User: The target is DNA damage-inducible protein I from Pseudomonadota, possibly one domain of it: MRVEITVAKTQTLPPGALDALAEELTRRLNEHFPDDEAHVSVRYASANNLTVMGKGKEAREQVSHILQETWESADDWFPQ

The starting design is an antibody Fv: VH: QITLKESGPTLVKPTQTLTLTCTFSGFFNGLFKRIVSWIRQPPGKALEWLASISDDDKKYYNPSLKSRLTVTKDTSKNQVVLTMTNMDPVDTATYYCARKIQRYFGYWGQGTLVTVSS VL: DIQMTQSPSSLSTSVGDRVTITCRASQDIDYYLAWYQQKPGKAPKLLIYDASFRQSGVASRFSGSGSGTDFTFTISSLQPEDVATYFCQQSYSSPATFGQGTKLEIK

A model of the two together, with the target as the first chain:
């Protein structure tokens, strides 16, 4: 499973935040999909976007759920 | 960490209008629409979804109650407000606000009991 | 509206026992079903989403299965802290609707 996330350049995050998100999301996705190794990339771009490849529509919805959980719990994996 | 808290009156007389406020702590900017919902639970009965509002100001209402409900937001105060008109004793319930994670209600306020009686 | 019917309405069992609760939808809802736990005087807590996926931080003894109209929630080994009401919720179509709940008690 490949997951590609872009964060809008207008959202200036602390240094290292995108790499930390990629690591944490990879960990959570490997827990939820143990039979399908997750490869996560996170980068800045002109707009926010989520692309999931190598899986069907159902998996994309579940990945979106996990991403939202991860994004909204940053204190758990990226303490300031 | 997202937290939600309901505030408003705990006692309302029949025919009065109920106004409830949901206040968020830890306001989030992010990849996802912030959808906040109102859900009530009469004592000993099932939960009932009432209304939702997203941060792009789209509003959704339970069709069975739509004529009595208004949901609004104040982004500067991190608040969502529910107004329910013509209250009746059958509307006695605990009222919750909740944050949606995708299709489901992932974070809930503690709830506020609203009693409708003379 | 999609009606959600739970069975049983109440259940009394022992610590360490396997608990099974069922939920039936009045129409096919695919896998768009959640399970919540609600302790007395407290807000609901999301345990399972999309029929079978555990929410972050939920103990592994909680699980869900099913699709279509028939869904099952399981506690593999009941713990004292699991005393609560459990209910399902469909998210296939608006309005979201909830089961009436199953009250779980310890003998």
């Amino acid at each position: 499973m490949r997951v590609e996330i872009t964060v809008a350049k207008t959202q200036t995050l602390p240094p290292g935040a995108l790499d930390a998100l990629a690591e944490e999301l990879t960990r959570r996705l490997n827990e939820h999909f143990p039979d399908d190794e997750a490869h996560v990339s996170v980068r800045y771009a002109s707009a926010n976007n989520l692309t999931v490849m190598g899986k069907g529509k159902e998996a994309r919805e579940q990945v979106s759920h996990i991403l939202q959980e991860t994004w909204e719990s940053a204190d758990d994996w990226f303490p300031q | 960490q997202i937290t939600l808290k309901e505030s408003g009156p705990t006692l309302v007389k029949p025919t009065q209008t109920l106004t409830l406020t949901c206040t968020f702590s830890g306001f989030f900017n992010g990849l996802f629409k912030r959808i906040v919902s109102w859900i009530r639970q009469p004592p000993g009965k099932a939960l009932e979804w009432l209304a939702s509002i997203s941060d792009d100001d789209k509003k959704y209402y339970n069709p069975s109650l739509k004529s009595r409900l208004t949901v609004t937001k104040d982004t500067s105060k991190n608040q969502v407000v529910l107004t329910m008109t013509n209250m009746d004793p059958v509307d006695t319930a605990t009222y919750y606000c909740a944050r949606k994670i995708q299709r489901y209600f992932g974070y809930w306020g503690q709830g506020t009991l609203v009693t409708v009686s003379s | 509206d999609i009606q959600m019917t739970q069975s049983p309405s109440s259940l009394s069992t022992s610590v360490g026992d396997r608990v099974t609760i069922t939920c039936r939808a009045s129409q096919d809802i695919d896998y768009y079903l959640a399970w919540y736990q609600q302790k007395p005087g407290k807000a609901p807590k999301l345990l399972i989403y999309d029929a079978s996926f555990r929410q972050s931080g939920v103990a592994s003894r909680f699980s869900g299965s099913g699709s279509g109209t028939d869904f099952t929630f399981t506690i593999s080994s009941l713990q004292p802290e699991d005393v609560a009401t459990y209910f399902c919720q469909q998210s296939y179509s608006s309005p979201a609707t909830f089961g009436q709940g199953t009250k779980l008690e310890i003998k």

How does it sit on the target?

Expert: All structures and effects here are computed, by comparing predicted interfaces, and none is measured. Numbering is sequential along each chain, and residues without a chain label are the target's.

The Fv covers the helical stretch from Glu58 to Glu72. Heavy-chain Leu31 and Phe32 lie against a largely hydrophobic patch around Leu67 and Trp71. Heavy-chain Gln102 hydrogen-bonds to Ser64 and Gln68, and heavy-chain Arg99 pairs with Glu72. The light chain adds hydrogen bonds to His32, Glu61, His65 and Glu69.

User: What does heavy-chain p.Lys100Leu + p.Ile101Tyr + light-chain p.Gln55Arg do?

Expert: The lysine's backbone bonds to Gln68, the isoleucine touches His65, Gln68 and Glu69, and the glutamine bonds to His65 and Glu69. This step ranks worse than the start, which remains the parent sequence, the best so far. Tyrosine reaches Glu72 and arginine pairs with Glu69, perhaps too little to repay the lost hydrogen bonds.

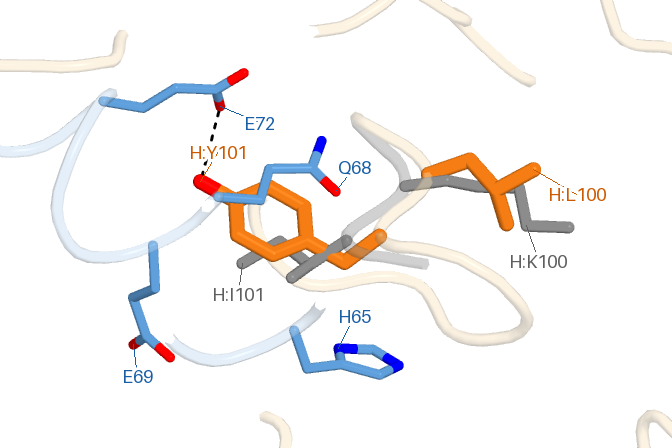
Heavy-chain p.Lys100Leu + p.Ile101Tyr, with old side chains gray, new ones orange, and target His65, Gln68, Glu69 and Glu72 blue. These views use one predicted model apiece and draw its polar contacts as dashes; the text follows the consensus of the predictions, so the two can differ.

User: And heavy-chain p.Phe32Leu?

Expert: The phenylalanine rests on Leu67 and Gln68. Computed binding goes down. Leucine touches the same pair, but probably covers them less fully than a ring.

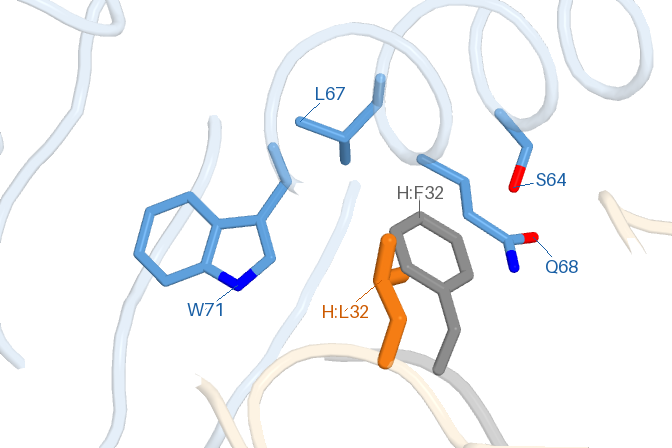
Heavy-chain p.Phe32Leu beside Leu67 and Gln68.

User: What about heavy-chain p.Ile101Ser?

Expert: The isoleucine lies across His65, Gln68 and Glu69. The substitution is predicted to be deleterious. Serine hydrogen-bonds to Glu69 but gives up that packing, suggesting that bulk matters more here than an added polar contact.

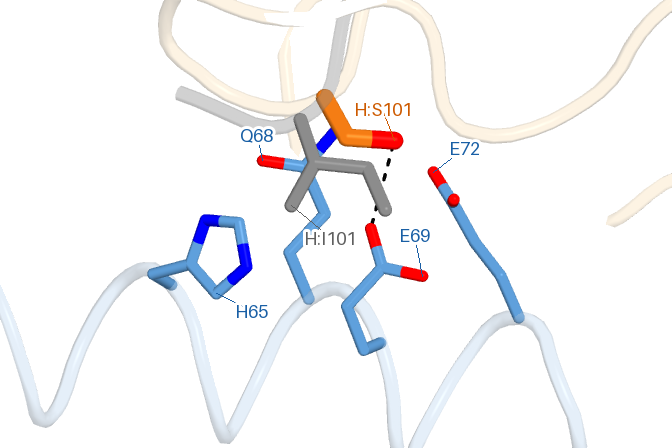
Heavy-chain p.Ile101Ser near His65, Gln68 and Glu69.

User: How does heavy-chain p.Phe32Leu + light-chain p.Tyr49Asn + p.Phe53Ile fare?

Expert: The heavy-chain ring meets Leu67 and Gln68, light-chain Tyr49 meets His65, and light-chain Phe53 meets Phe33 and Gln62. The variant scores far below the parent sequence. It cannot be placed reliably on the target; removing three aromatic rings may strip away too much contact surface.

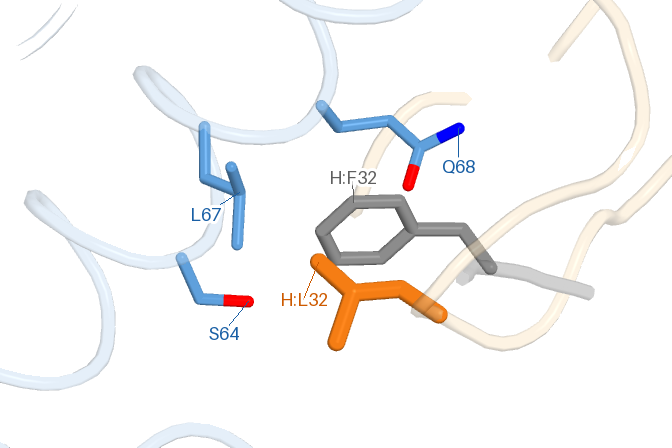
Heavy-chain p.Phe32Leu with Ser64, Leu67 and Gln68.

User: And heavy-chain p.Arg99Gly + p.Arg103Pro?

Expert: Heavy-chain Arg99 forms the salt bridge to Glu72, while heavy-chain Arg103 only grazes Glu61. The pair is predicted to destabilize the complex. Neither replacement holds a contact, and heavy-chain Gln102 lets go of Ser64 and His65. The missing charge or a reshaped loop could be responsible.

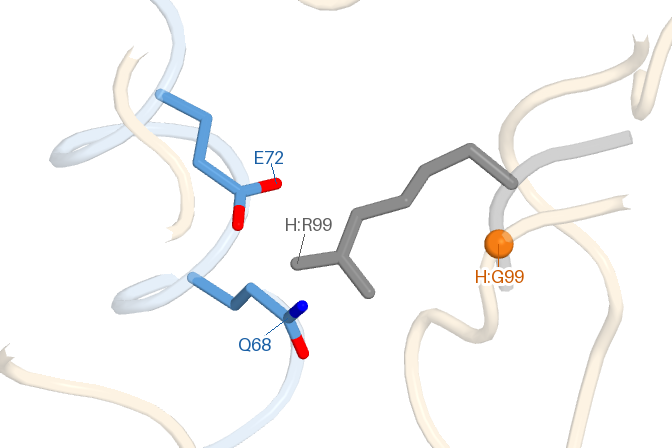
Heavy-chain p.Arg99Gly near Gln68 and Glu72.

User: What happens with heavy-chain p.Gly30Ser + light-chain p.Gln55Asn?

Expert: The glycine brushes Gln11, Asn48 and Trp71, and the glutamine bonds to His65 and Glu69. This step is predicted to be neutral, so the parent sequence stays. Serine adds a backbone bond with Asn48, and asparagine keeps both hydrogen bonds, so a shorter amide apparently suffices.

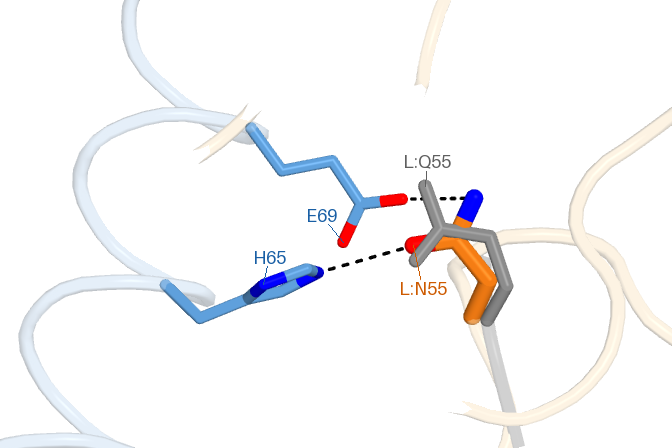
Light-chain p.Gln55Asn beside His65 and Glu69.

User: And heavy-chain p.Phe32Tyr?

Expert: This is the ring against Leu67 and Gln68. The variant ranks better and becomes the parent sequence. Tyrosine preserves the packing and adds hydrogen bonds to the side chain and backbone of Ser64, a plausible source of the gain. Nearby, heavy-chain Phe28 settles onto Leu13 and Pro14.

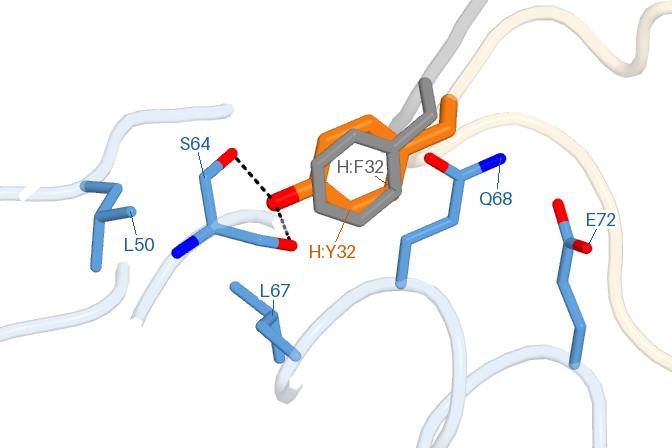
Heavy-chain p.Phe32Tyr with Ser64, Leu67 and Gln68.

User: What about heavy-chain p.Asn29Phe + p.Tyr32Ile + p.Gln102Leu?

Expert: The asparagine makes a backbone bond with Gln11, the tyrosine and glutamine both bond to Ser64, and the glutamine also to Gln68. Computed binding goes down sharply. Phenylalanine finds Leu13, Pro14 and Trp71, but isoleucine and leucine cannot supply side-chain hydrogen bonds, which likely leaves Ser64 and Gln68 poorly matched.

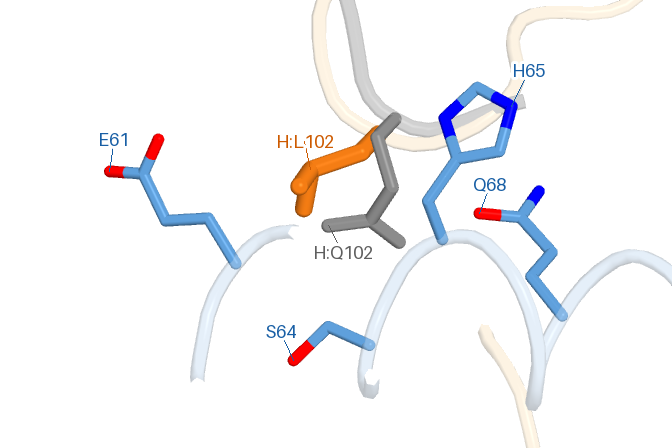
Heavy-chain p.Gln102Leu near Glu61, Ser64 and Gln68.

User: And heavy-chain p.Leu31Pro + p.Gln102Ser?

Expert: The leucine contacts Asn48, Leu67 and Trp71, and the glutamine bridges Ser64 and Gln68. This pair ranks far worse. Proline keeps those contacts and adds Ile5, but serine seems too short for the bridge. Proline may also constrain its loop, so the blame cannot be divided.

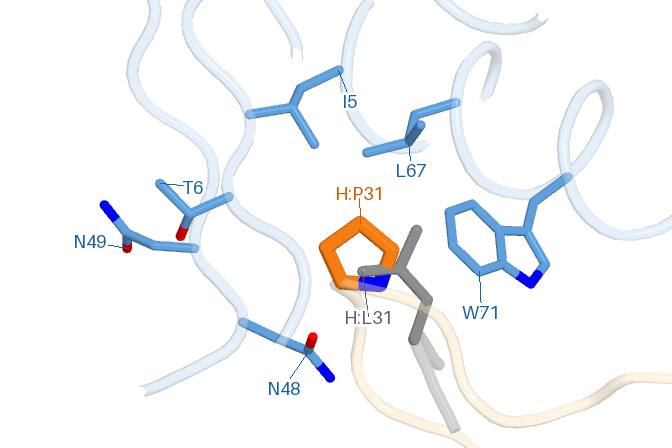
Heavy-chain p.Leu31Pro among Ile5, Asn48, Leu67 and Trp71.

User: How does heavy-chain p.Phe28Tyr fare?

Expert: The phenylalanine nestles among Leu13, Pro14, Trp71, Ala74 and Phe78. Tyrosine scores below it. The new residue bonds to Gln80 and Trp71 but packs against Trp71 alone, probably because a hydroxyl suits this nonpolar cluster poorly.

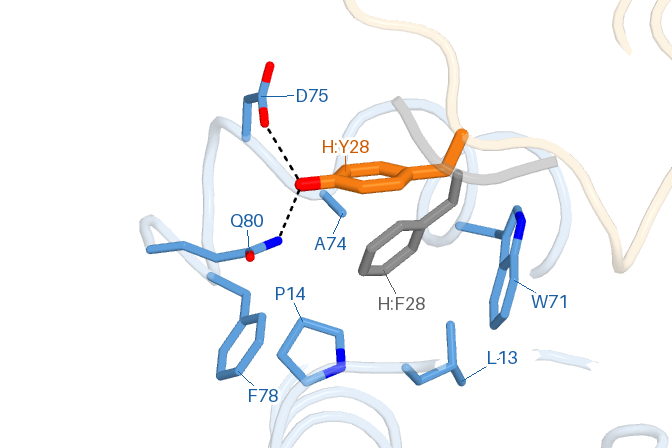
Heavy-chain p.Phe28Tyr with Leu13, Pro14, Trp71 and Gln80.

User: And light-chain p.Phe53Arg?

Expert: The ring now leans on Gln62. The substitution is predicted to be strongly deleterious. Arginine touches both Gln62 and His32, while heavy-chain contacts with Gln11, Glu69 and Gln80 disappear. The local contacts do not explain so large a drop.

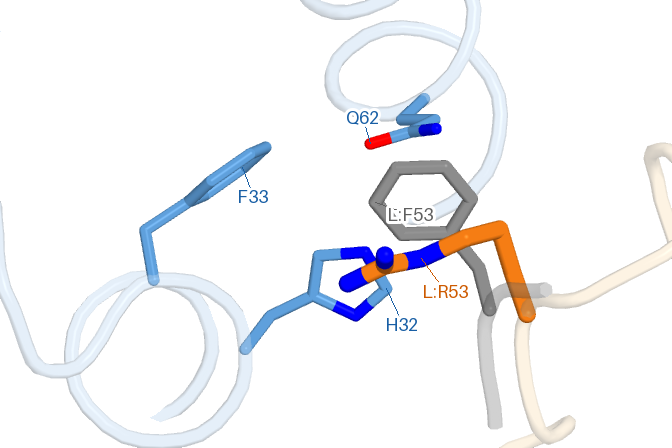
Light-chain p.Phe53Arg near His32, Phe33 and Gln62.

User: What does heavy-chain p.Ile101Asn + light-chain p.Phe53Val do?

Expert: The isoleucine spans His65, Gln68 and Glu69, and the phenylalanine meets Gln62. The result scores far below the parent sequence. Asparagine bonds to the His65 backbone but leaves Glu69, and valine still reaches Gln62. Reduced nonpolar surface at either site may be the cost.

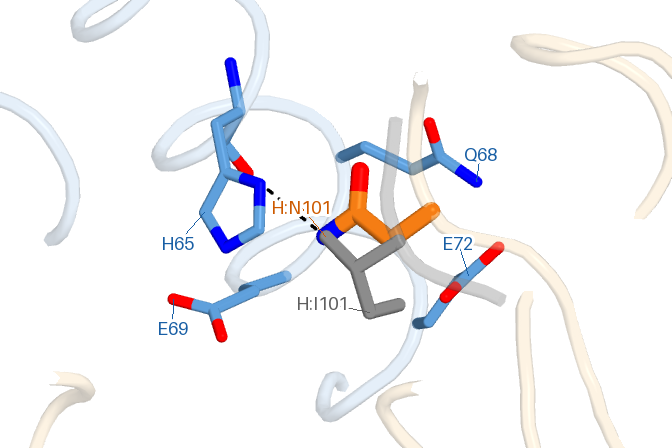
Heavy-chain p.Ile101Asn beside His65, Gln68 and Glu69.

User: And heavy-chain p.Phe28Trp + p.Lys33Asn + light-chain p.Gln55Tyr?

Expert: The phenylalanine occupies the cluster around Trp71, the lysine has no lasting contact, and the glutamine bonds to His65 and Glu69. This step is predicted to destabilize the complex greatly. No dependable arrangement emerges, so crowding by the larger rings is only a guess.

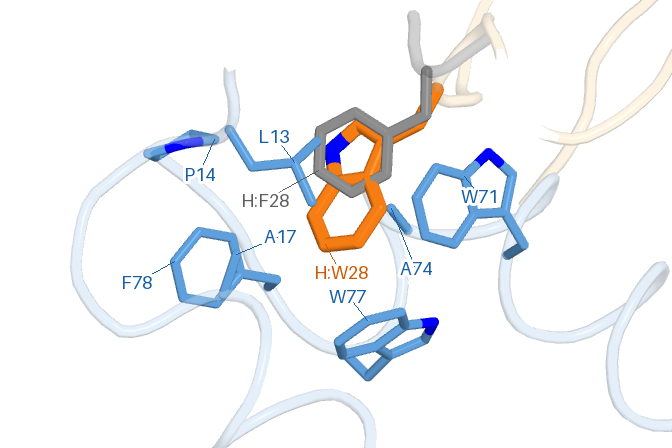
Heavy-chain p.Phe28Trp with Leu13, Trp71 and Phe78.

User: What about heavy-chain p.Leu31Lys + p.Tyr104Asn + p.Tyr107Trp?

Expert: The leucine touches Asn48, Leu67 and Trp71, heavy-chain Tyr104 skims His65, and heavy-chain Tyr107 bonds to Glu69. The variant ranks far worse. Lysine loses Trp71, asparagine still skims His65, and tryptophan lies on Glu69 and Glu72 without the bond. That loss, or a charge beside Leu67, could contribute.

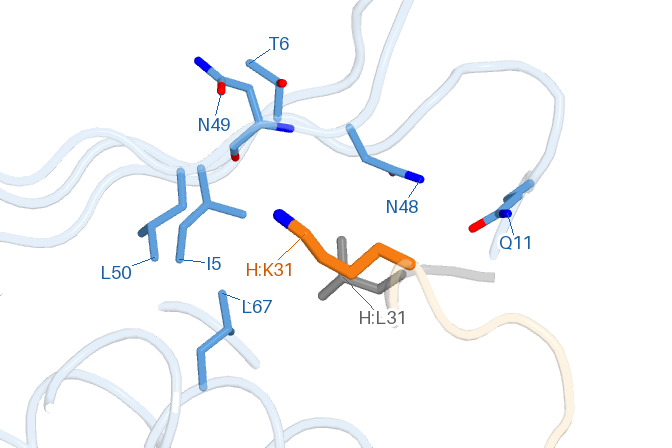
Heavy-chain p.Leu31Lys near Asn48 and Leu67.

User: And heavy-chain p.Asn29Leu + p.Tyr32Phe?

Expert: The asparagine has its backbone bond with Gln11, and the tyrosine bonds to Ser64 while covering Leu67 and Gln68. Computed binding goes up, making this the parent sequence. Leucine packs against Val7 and Trp71, neighboring backbone takes over Gln11, and phenylalanine keeps the packing without the Ser64 bonds. Only the leucine now differs from the start, so its hydrophobic contact likely drives the gain.

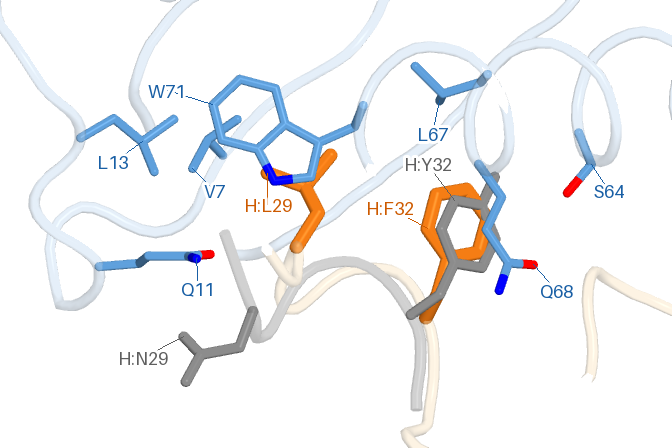
Heavy-chain p.Asn29Leu + p.Tyr32Phe with Val7, Ser64, Leu67 and Trp71.

User: What happens with heavy-chain p.Leu29Tyr?

Expert: The leucine sits against Val7 and Trp71. Replacing it is predicted to be deleterious. Tyrosine keeps Trp71 but trades Val7 for Leu13, and heavy-chain Phe28 loses its bond to Gln11. The ring may be too large for the spot beside Val7.

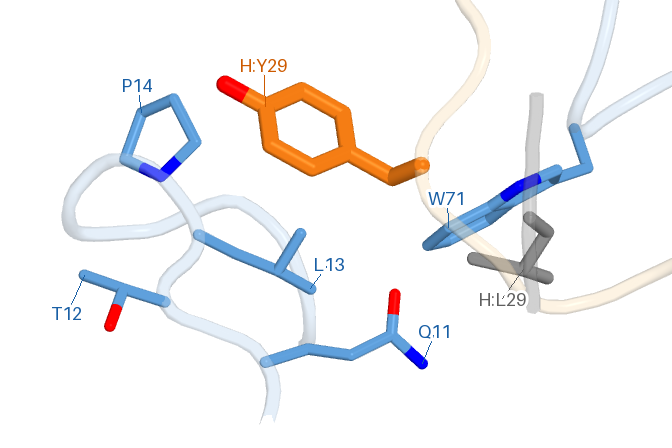
Heavy-chain p.Leu29Tyr near Gln11, Leu13 and Trp71, with the old binder laid onto the new pose.

User: And heavy-chain p.Lys58Asp + p.Arg103Lys + light-chain p.Asp50Gly?

Expert: Neither heavy-chain residue holds a contact, and the aspartate just grazes Gln62. This variant scores above the parent sequence and replaces it. None of the new residues engages the target, though light-chain Tyr32 gains packing against Glu61. Removing an acid near that glutamate might ease repulsion, but the contacts do not settle the cause.

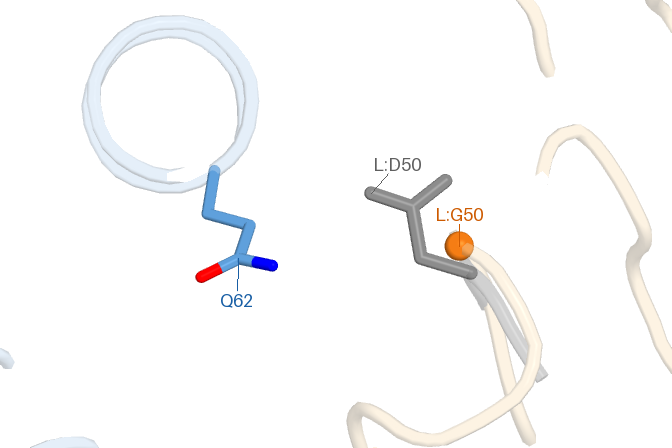
Light-chain p.Asp50Gly beside Gln62.

User: How does heavy-chain p.Leu29Asn + p.Gln102Pro fare?

Expert: The leucine contacts Val7 and Trp71, and the glutamine holds Ser64, His65 and Gln68. Computed binding goes down steeply. Asparagine returns to Gln11 and proline touches only His65, so the design probably suffers from losing a hydrophobic anchor and a polar one together.

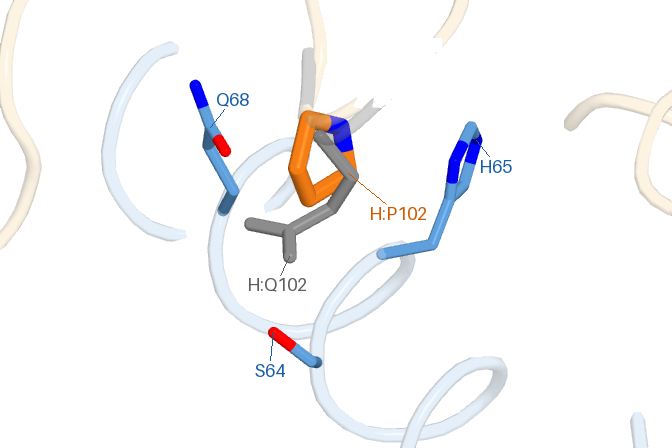
Heavy-chain p.Gln102Pro with Ser64, His65 and Gln68.

User: Which design ranks best overall?

Expert: The one carrying heavy-chain p.Asn29Leu + p.Lys58Asp + p.Arg103Lys + light-chain p.Asp50Gly. It ranks far better than the start and has a confidently predicted interface: VH: QITLKESGPTLVKPTQTLTLTCTFSGFFLGLFKRIVSWIRQPPGKALEWLASISDDDDKYYNPSLKSRLTVTKDTSKNQVVLTMTNMDPVDTATYYCARKIQKYFGYWGQGTLVTVSS VL: DIQMTQSPSSLSTSVGDRVTITCRASQDIDYYLAWYQQKPGKAPKLLIYGASFRQSGVASRFSGSGSGTDFTFTISSLQPEDVATYFCQQSYSSPATFGQGTKLEIK

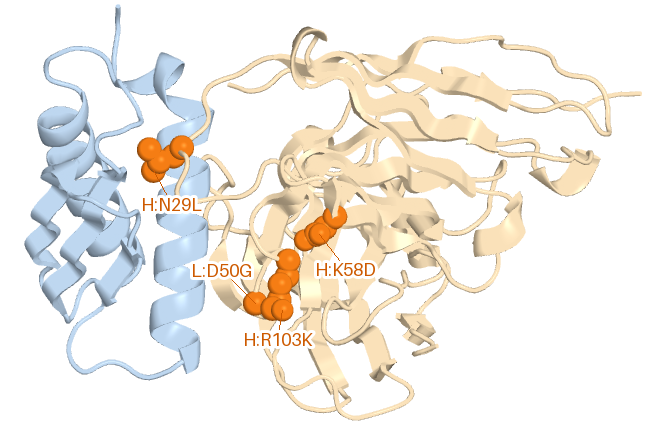
The whole final complex, with the target pale blue, the binder pale orange and side chains that differ from the start as orange spheres.

User: What does this target want from a binder?

Expert: Around Val7, Leu67 and Trp71, the predictions favor hydrophobic side chains: phenylalanine at heavy-chain 28, leucine at heavy-chain 29 and probably 31, and phenylalanine or tyrosine at heavy-chain 32. Along the helix, they favor heavy-chain Ile101 for packing and light-chain Phe53 against Gln62.

On the evidence of combined substitutions, they also favor keeping the polar partners: heavy-chain Gln102 for Ser64 and Gln68, heavy-chain Arg99 for Glu72, and an amide at light-chain 55 for His65 and Glu69.

They disfavor tyrosine at heavy-chain 28 or 29, small polar residues at heavy-chain 101, and giving up the rings at heavy-chain 32 and light-chain 53. An added hydrogen bond is predicted to help where the residue's packing survives, but seldom where it replaces that packing.